Fitting a nanobody to electron transfer flavoprotein regulatory factor 1

This site posed a mixed chemical problem: a largely helical surface where tryptophans and other greasy side chains lay among lysines and glutamates. A binder had to cover the former without burying the latter unpartnered. The target was electron transfer flavoprotein regulatory factor 1 from Stramenopiles, possibly just one domain of it. All structures and binding effects here are a model's predictions, presumably reasonable but never measured.

Target sequence: MHPLVRDLYKRLLTVGKEYPQGLDWVKSKAKPWIMQNAALTDEVDIKKKVAEGRFWVREMQSVIKLKKYRTLKKRYY

Starting nanobody sequence: QVQLQESGGGLVQAGGSLRLSCAASGRTDDISIMGWFRQAPGKEREFVTAIGLVSGATNYADSVKGRFTISRDNAKNTAYLQMNSLKPEDTAVYYCAGGELFGIYRVSGYDYWGQGTQVTVSS

Predicted complex (target, then binder):
């Protein structure tokens, strides 16, 4: 497995710990994705998969920040 | 339930531009991405582009990169597709889609679909 793909999977799991649906949900979606990419050797295909995974991490991080903001707002305002 | 309604399709000459809109209504917090797919006669529905509704992050099919731009207006719950430098090969029914993350390139990754809007590019 290409190191960039493996590193990105680790990021998905790390971010997934705080995702509203929970880490188990994130794992259930990310495992099929990582298995599809395990045998990739073509650089163009690897770059596309890395771009897809980075999109997911970025959106997940933003959803987590929004959820934290809404929770603080309810609690203190 | 989320309802998606496309608009802005039509007939345009090659090299021209069109702007598609997709208005989302209903339980819009049930979706985290919006995307555009297209289907030419006799072909399967194919991915065009997607945007993360919270982050604004974008992803484009190689065939449209540099020519098409997706954007969003969260206040209006609307996604836009600006299509520039249109080619006859871009002729298709364009579908707006909404869903969760993972599988953004696949039809099966989206839970909600619009009715489609025809885009025809003449030479």
């Amino acid at each position: 497995m290409h190191p960039l793909v493996r590193d990105l999977y680790k990021r998905l799991l790390t971010v997934g710990k705080e995702y509203p649906q929970g880490l188990d949900w994130v794992k259930s979606k990310a495992k099929p994705w990582i298995m599809q990419n395990a045998a990739l050797t073509d650089e163009v295909d690897i770059k596309k998969k890395v771009a897809e995974g980075r999109f997911w991490v970025r959106e997940m991080q933003s959803v987590i920040k929004l959820k934290k903001y809404r929770t603080l707002k309810k609690r203190y305002y | 339930q989320v309802q998606l309604q496309e608009s802005g399709g039509g007939l345009v000459q090659a090299g021209g531009s069109l702007r598609l809109s997709c208005a989302a209504s209903g339980r819009t917090d049930d979706i985290s991405i919006m995307g555009w797919f297209r289907q030419a006669p006799g072909k399967e529905r194919e991915f065009v582009t997607a945007i993360g509704l919270v982050s604004g992050a974008t992803n484009y099919a190689d065939s449209v990169k540099g020519r098409f731009t997706i954007s969003r207006d969260n206040a209006k719950n609307t996604a836009y597709l600006q299509m520039n430098s249109l080619k006859p090969e871009d002729t298709a029914v364009y579908y707006c889609a909404g869903g969760e993350l993972f599988g953004i390139y696949r039809v099966s990754g989206y839970d909600y679909w619009g009715q489609g809007t025809q885009v025809t590019v003449s030479s």

Numbering runs sequentially along each chain, without an antibody scheme. Initially, the nanobody's CDR2 hydrogen-bonded to the target's E59, while L101, F102 and I104 in CDR3 gathered around the target's W56. Every change was made in the nanobody, and each candidate was compared with the reference, meaning the best design up to then.

The first candidate, S32L with A57V, was predicted to leave binding about the same. In CDR1, leucine only grazed the target's Y19 and E59, much as serine had grazed E59. In CDR2, valine lay against the target's F55 and R58 just as alanine had. The added carbon found little to cover, and neither change was kept.

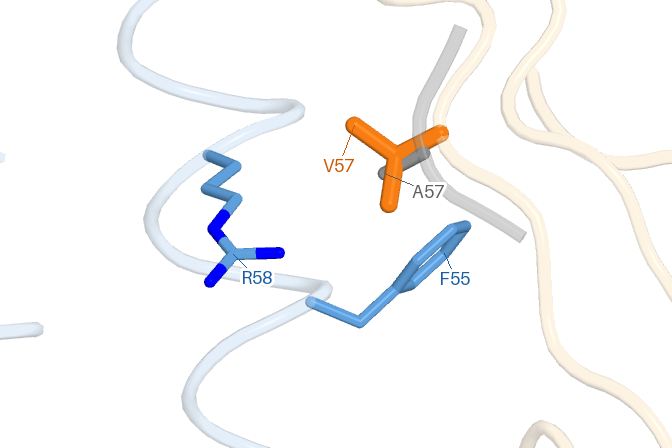
A57V beside the target's F55 and R58, with the old side chain gray, the new one orange and target residues blue. Throughout, dashed lines are the polar contacts of just the one model drawn; a bond that most other predictions lack is treated as absent in the text.

Combining I33V, E100F, F102V and D111E was predicted to strengthen binding. Position 100 in CDR3 traded a hydrogen bond to the target's Q21 for a ring nestled among Y19, W25, K29, W56 and M60. V102 gave up phenylalanine's broad hydrophobic contact but made a backbone hydrogen bond to the target's W56, which V33 now touched too. The longer E111 reached a salt bridge with the target's K29. Relocating the ring plausibly helped, though no change was isolated. This became the reference.

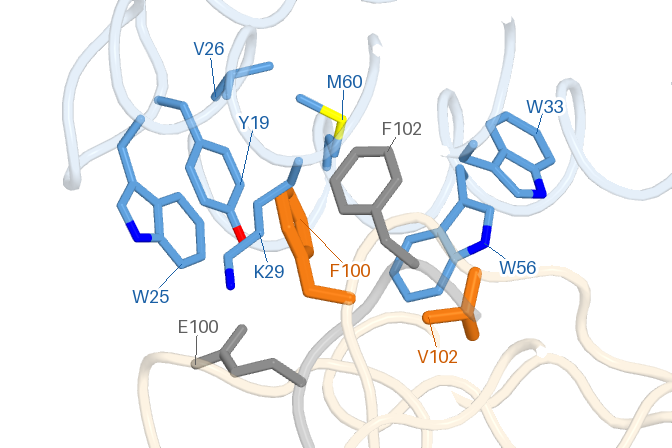
F102V and E100F with the target's Y19, W25, K29, W56 and M60.

D30K, S32W, V54L and G103R together were predicted to weaken binding greatly, and the complex could no longer be modelled reliably. Previously, S32 had hydrogen-bonded to the target's E59 and V54 had rested on its S62, V63 and L66, while D30 and G103 sat at the fringe. Added bulk or positive charge might have been responsible.

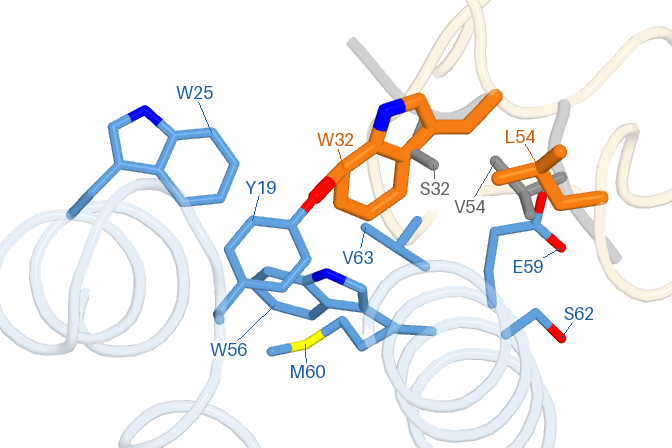
V54L and S32W near the target's W56, E59, S62 and V63.

For D30L with G103D, the prediction was weaker binding, with the nanobody's placement uncertain. D30 had only brushed the target's Q21 and W25, and G103 its W33 and E52. An aspartate near that glutamate could have been repelled, but the two changes were not separated.

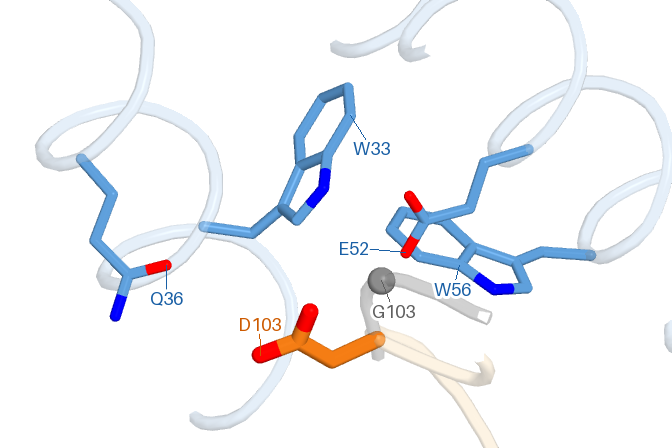
G103D among the target's W33, Q36, E52 and W56.

G103S alone was predicted to strengthen binding. Where glycine had offered almost no contact, serine hydrogen-bonded to the target's Q36 and K49. A neutral side chain able to reach this polar edge apparently made use of empty space. The serine was carried forward into the new reference.

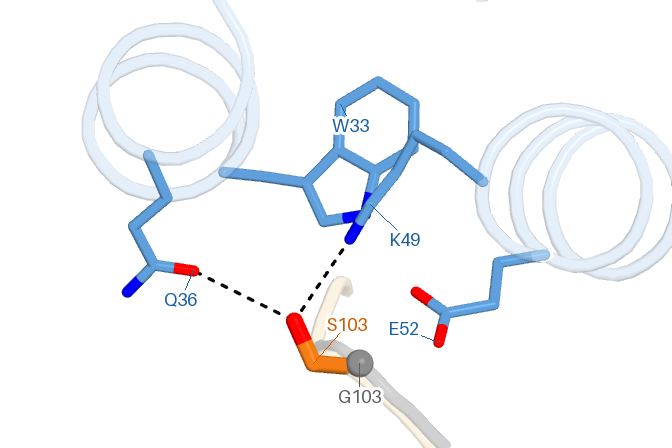
G103S with the target's W33, Q36, K49 and E52.

A candidate bearing L53Y, A57G, F100Y and L101M was predicted to weaken binding. Y53 retained a backbone hydrogen bond to the target's E59, but G57 largely let go of its F55 and R58. Y100 gained a hydrogen bond to the target's Y19 while losing contact with K29, W56 and M60, and M101 reached the target's M60 but left L12. Lost hydrophobic coverage may have outweighed the new bond.

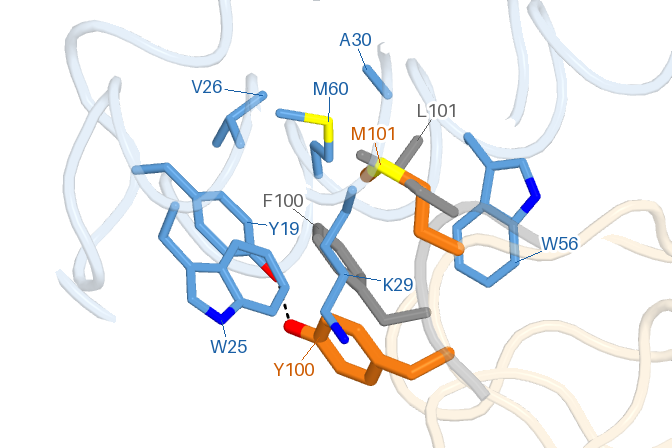
L101M and F100Y with the target's Y19, W25, K29, A30, W56 and M60.

On its own, L101T was predicted to weaken binding. Leucine had filled the space between the target's L12, K29, A30 and W56, whereas the shorter, more polar threonine only skimmed W56. The nanobody's S32 and V102 also lost their hydrogen bonds to the target, suggesting that leucine helped seat its neighbors.

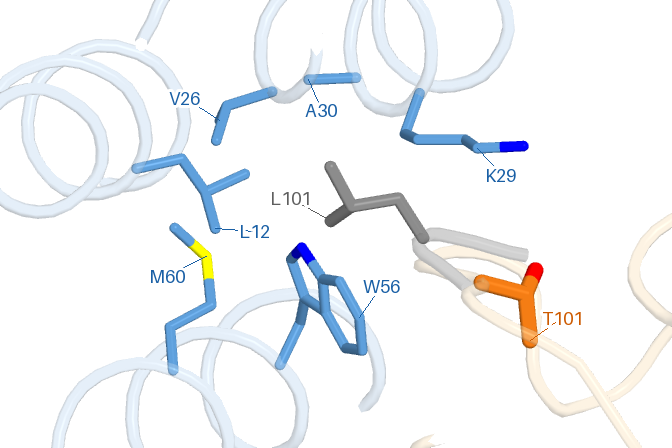
L101T with the target's L12, K29, A30 and W56.

Much weaker binding was predicted for V33S, V54I, A57I and V102F, which yielded no trustworthy complex. Serine removed a hydrophobic side chain from the target's F55 and W56, and both isoleucines enlarged CDR2 residues already in contact. The restored F102 may also have competed for space with F100.

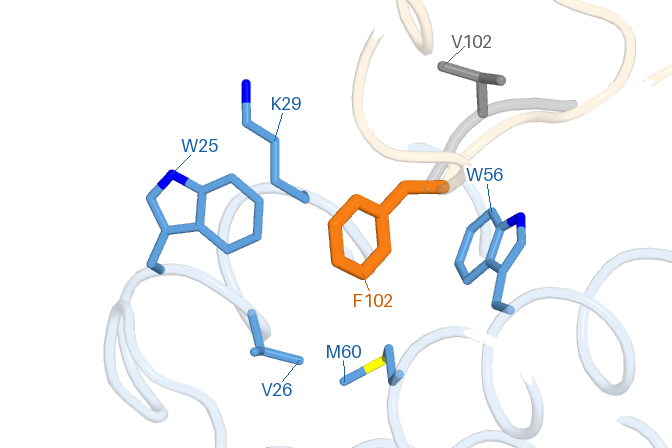
V102F near the target's W25, K29, W56 and M60.

S32L paired with G52A was predicted to strengthen binding greatly. L32 stayed against the target's W56 without serine's hydrogen bond to E59, and the new methyl of A52 in CDR2 settled onto the target's F55. Elsewhere, D30 gained a hydrogen bond to the target's Q21, L101 reached its W33 and V102 leaned on its W56. L53 and V54 lost their backbone bonds to the target's E59, and V33 left F55.

A closer fit around the aromatic residues seemingly outweighed those losses. S32L had made little difference alongside A57V, but on another background, so alanine could not take sole credit. Both changes entered the reference.

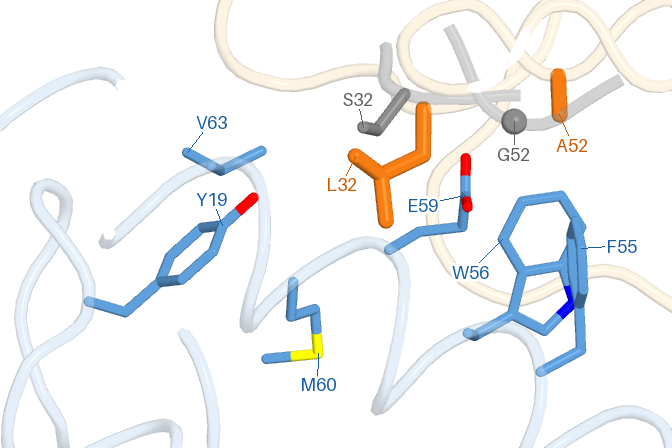
S32L and G52A with the target's F55, W56, E59 and M60.

The single change L101V was predicted to weaken binding sharply, leaving the docking arrangement in doubt. Leucine had spanned the target's L12, K29, A30, W33 and W56. Valine is also hydrophobic, but it is shorter and branches next to the backbone, like threonine. Reach and shape therefore seemed to matter beyond greasiness.

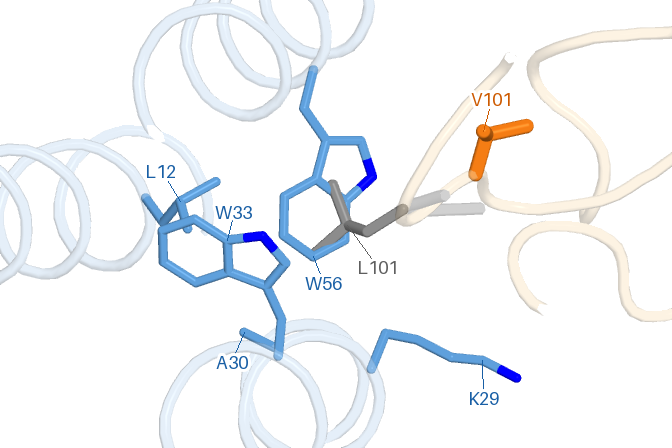
L101V with the target's L12, K29, A30, W33 and W56.

With S103M, predicted binding was essentially unchanged. Serine, by now hydrogen-bonded to the target's K49 and E52, gave way to a methionine lying against the same residues, and the nanobody's R106 came close to the like-charged K49. Nonpolar contact could apparently stand in for the hydrogen bonds here. Serine stayed.

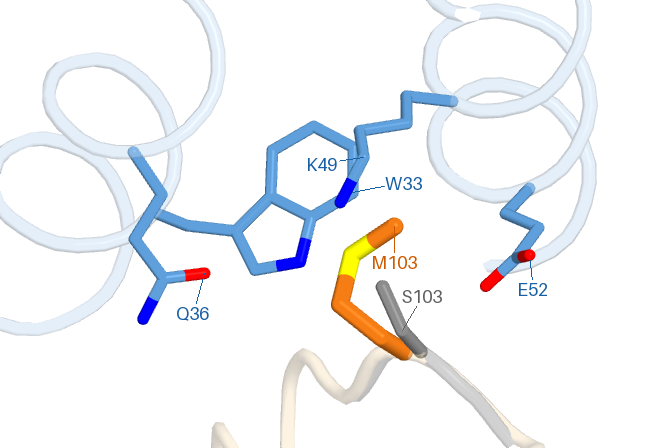
S103M with the target's W33, Q36, K49 and E52.

L32S, V33I, V102F and S103D were together predicted to weaken binding substantially. The nanobody shifted on the target. S32 and I33 lost the target's W56, with I33 moving to F55, and F102 touched the target's K29, A30 and W56 but lacked valine's backbone bond. D103 made a backbone bond to the target's E52 while bringing like charges together. CDR1 also lost its hold on the target's Q21 and W25, and new CDR2 contacts evidently did not compensate.

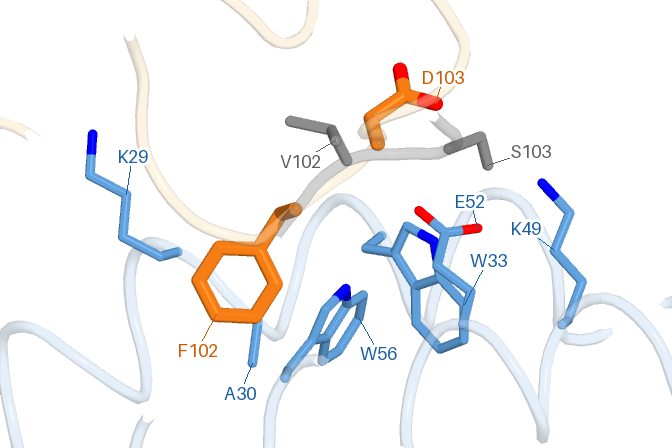
V102F and S103D with the target's K29, A30, K49, E52 and W56.

V54L plus S103E brought a large predicted weakening of binding, and no dependable placement. Valine had rested on the target's S62, and serine had bonded to its K49 and E52. Repulsion between E103 and the target's E52 was plausible, although the larger L54 could have contributed.

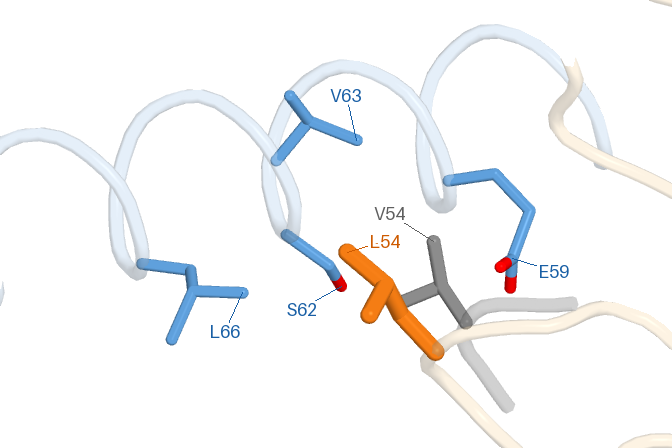
V54L near the target's E59, S62, V63 and L66.

S103T with Y112L was also predicted to weaken binding severely, with the binding mode unresolved. Threonine kept the hydroxyl that had served the target's K49 and E52, and Y112 in CDR3 had scarcely met the target's K29. These contacts did not explain so large a loss.

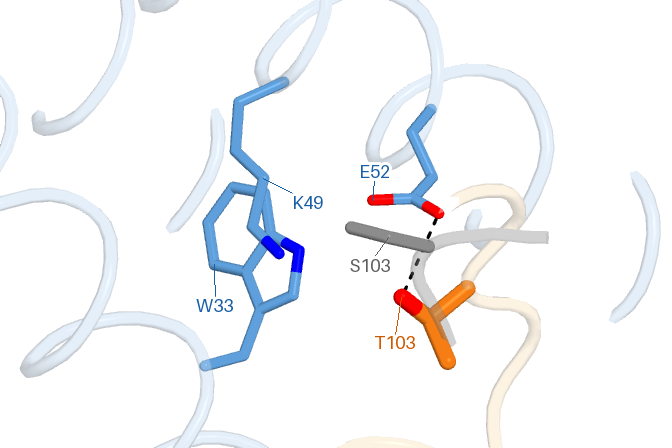
S103T with the target's W33, K49 and E52.

The set D30S, V54F, L101I and Y112F was predicted to weaken binding markedly. S30 stayed on the target's W25 but lost the hydrogen bond to Q21. F54 moved from the target's S62 to V63 and bonded to E59 through its backbone, while F112 made no lasting contact. Of leucine's partners on the target, I101 retained only W56, consistent with branching near the backbone suiting this pocket poorly.

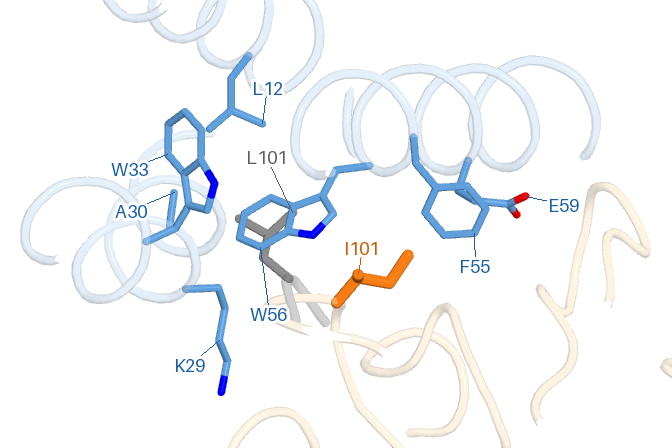
L101I with the target's L12, K29, A30, W33 and W56.

Predicted binding fell steeply with R27L and F100M, and the model could not settle on a complex. R27 in CDR1 had made no persistent target contact, whereas F100 had lain among the target's Y19, W25, K29 and M60. Swapping a flat ring for a flexible chain was the likelier cause, though this was not tested alone.

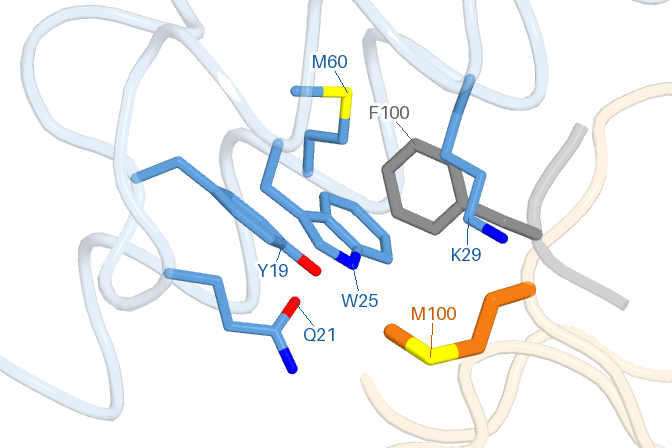
F100M with the target's Y19, Q21, W25, K29 and M60.

D29P in CDR1 was predicted to weaken binding. Proline preserved the backbone hydrogen bond to the target's Q21 but could not replace aspartate's salt bridge with its K67. That pointed to a useful charge pair, although proline may also have constrained the loop.

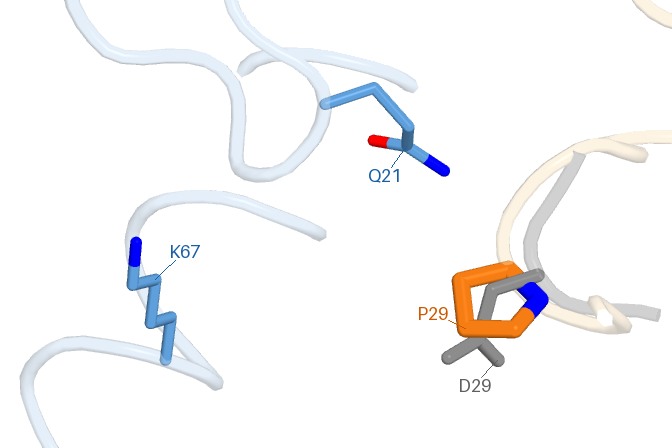
D29P with the target's Q21 and K67.

Together, D29E, A52I, L101Y and S103Q were predicted to weaken binding greatly, without a credible docked structure. Each enlarged a residue already engaged with the target: D29 with K67, A52 with F55, L101 with the pocket beside W56, and S103 with K49 and E52. Crowding was a reasonable guess, but could not be assigned to one position.

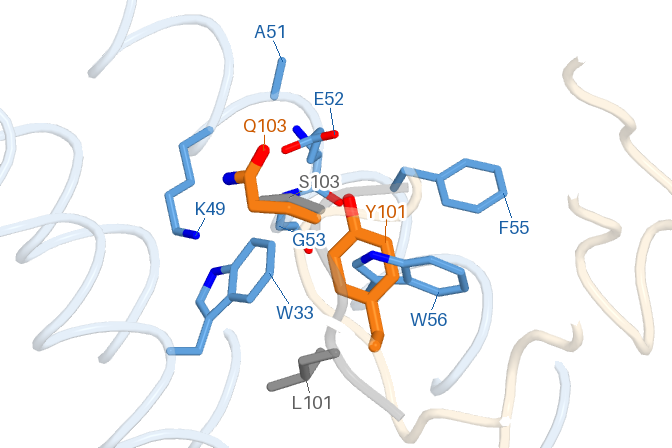
L101Y and S103Q laid onto the reference's pose, near the target's W33, K49, E52 and W56.

For L32S with L101F, binding was predicted to be far weaker, and the complex was again uncertain. Both leucines had touched the target's W56. Serine offered less hydrophobic surface, and a rigid ring may not have fitted the pocket that L101 had filled.

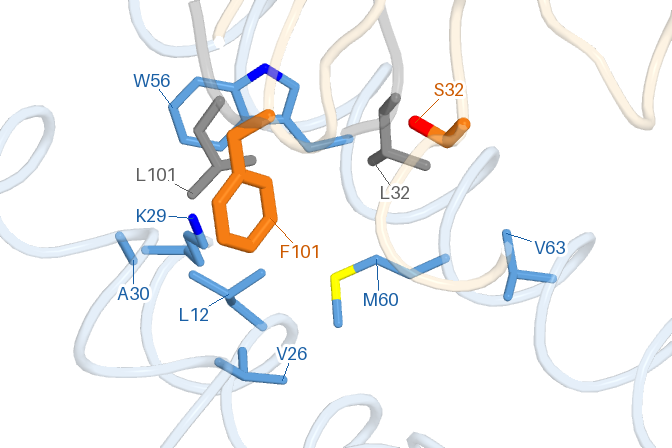
L101F and L32S with the target's L12, K29, A30, W56 and M60.

The best design overall was the reference established by S32L and G52A, which also carried I33V, E100F, F102V, G103S and D111E. Its interface was modelled with confidence, and it was predicted to bind far more strongly than the starting nanobody.

Final nanobody sequence: QVQLQESGGGLVQAGGSLRLSCAASGRTDDILVMGWFRQAPGKEREFVTAIALVSGATNYADSVKGRFTISRDNAKNTAYLQMNSLKPEDTAVYYCAGGFLVSIYRVSGYEYWGQGTQVTVSS

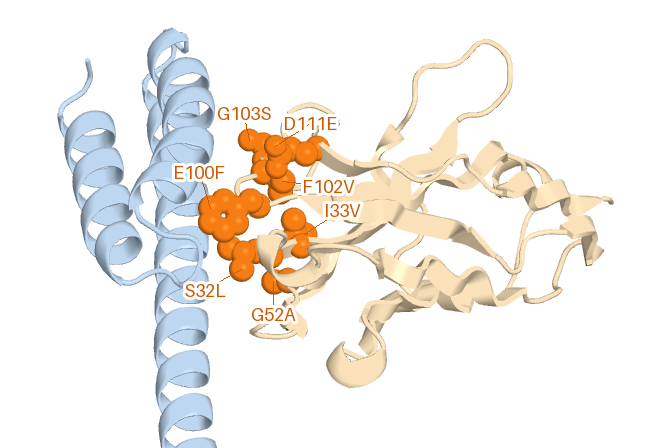
The whole final complex, with the target pale blue, the nanobody pale orange and side chains that differ from the start as orange spheres.

The predictions favored a hydrophobic center built around the target's W56, surrounded by the nanobody's L32, V33, L101, V102 and I104. Leucine at 101 had the clearest support, since both single replacements lowered predicted binding. The favored design also put phenylalanine at 100 against the target's Y19, W25 and M60, and small alanines at 52 and 57 against its F55, though those choices were tested only in combinations.

At the rim, the predictions favored acidic D29 and E111 facing the target's K67 and K29, with D30 bonding to its Q21 and S55 to its E59. Position 103 did best with serine or methionine beside the target's K49 and E52. They argued against shorter or beta-branched residues at 101 and against losing the aspartate at 29. Less directly, because other changes came along, they also argued against rings at 101, charges at 103, bulkier residues at 54 and a ring at 102 alongside F100.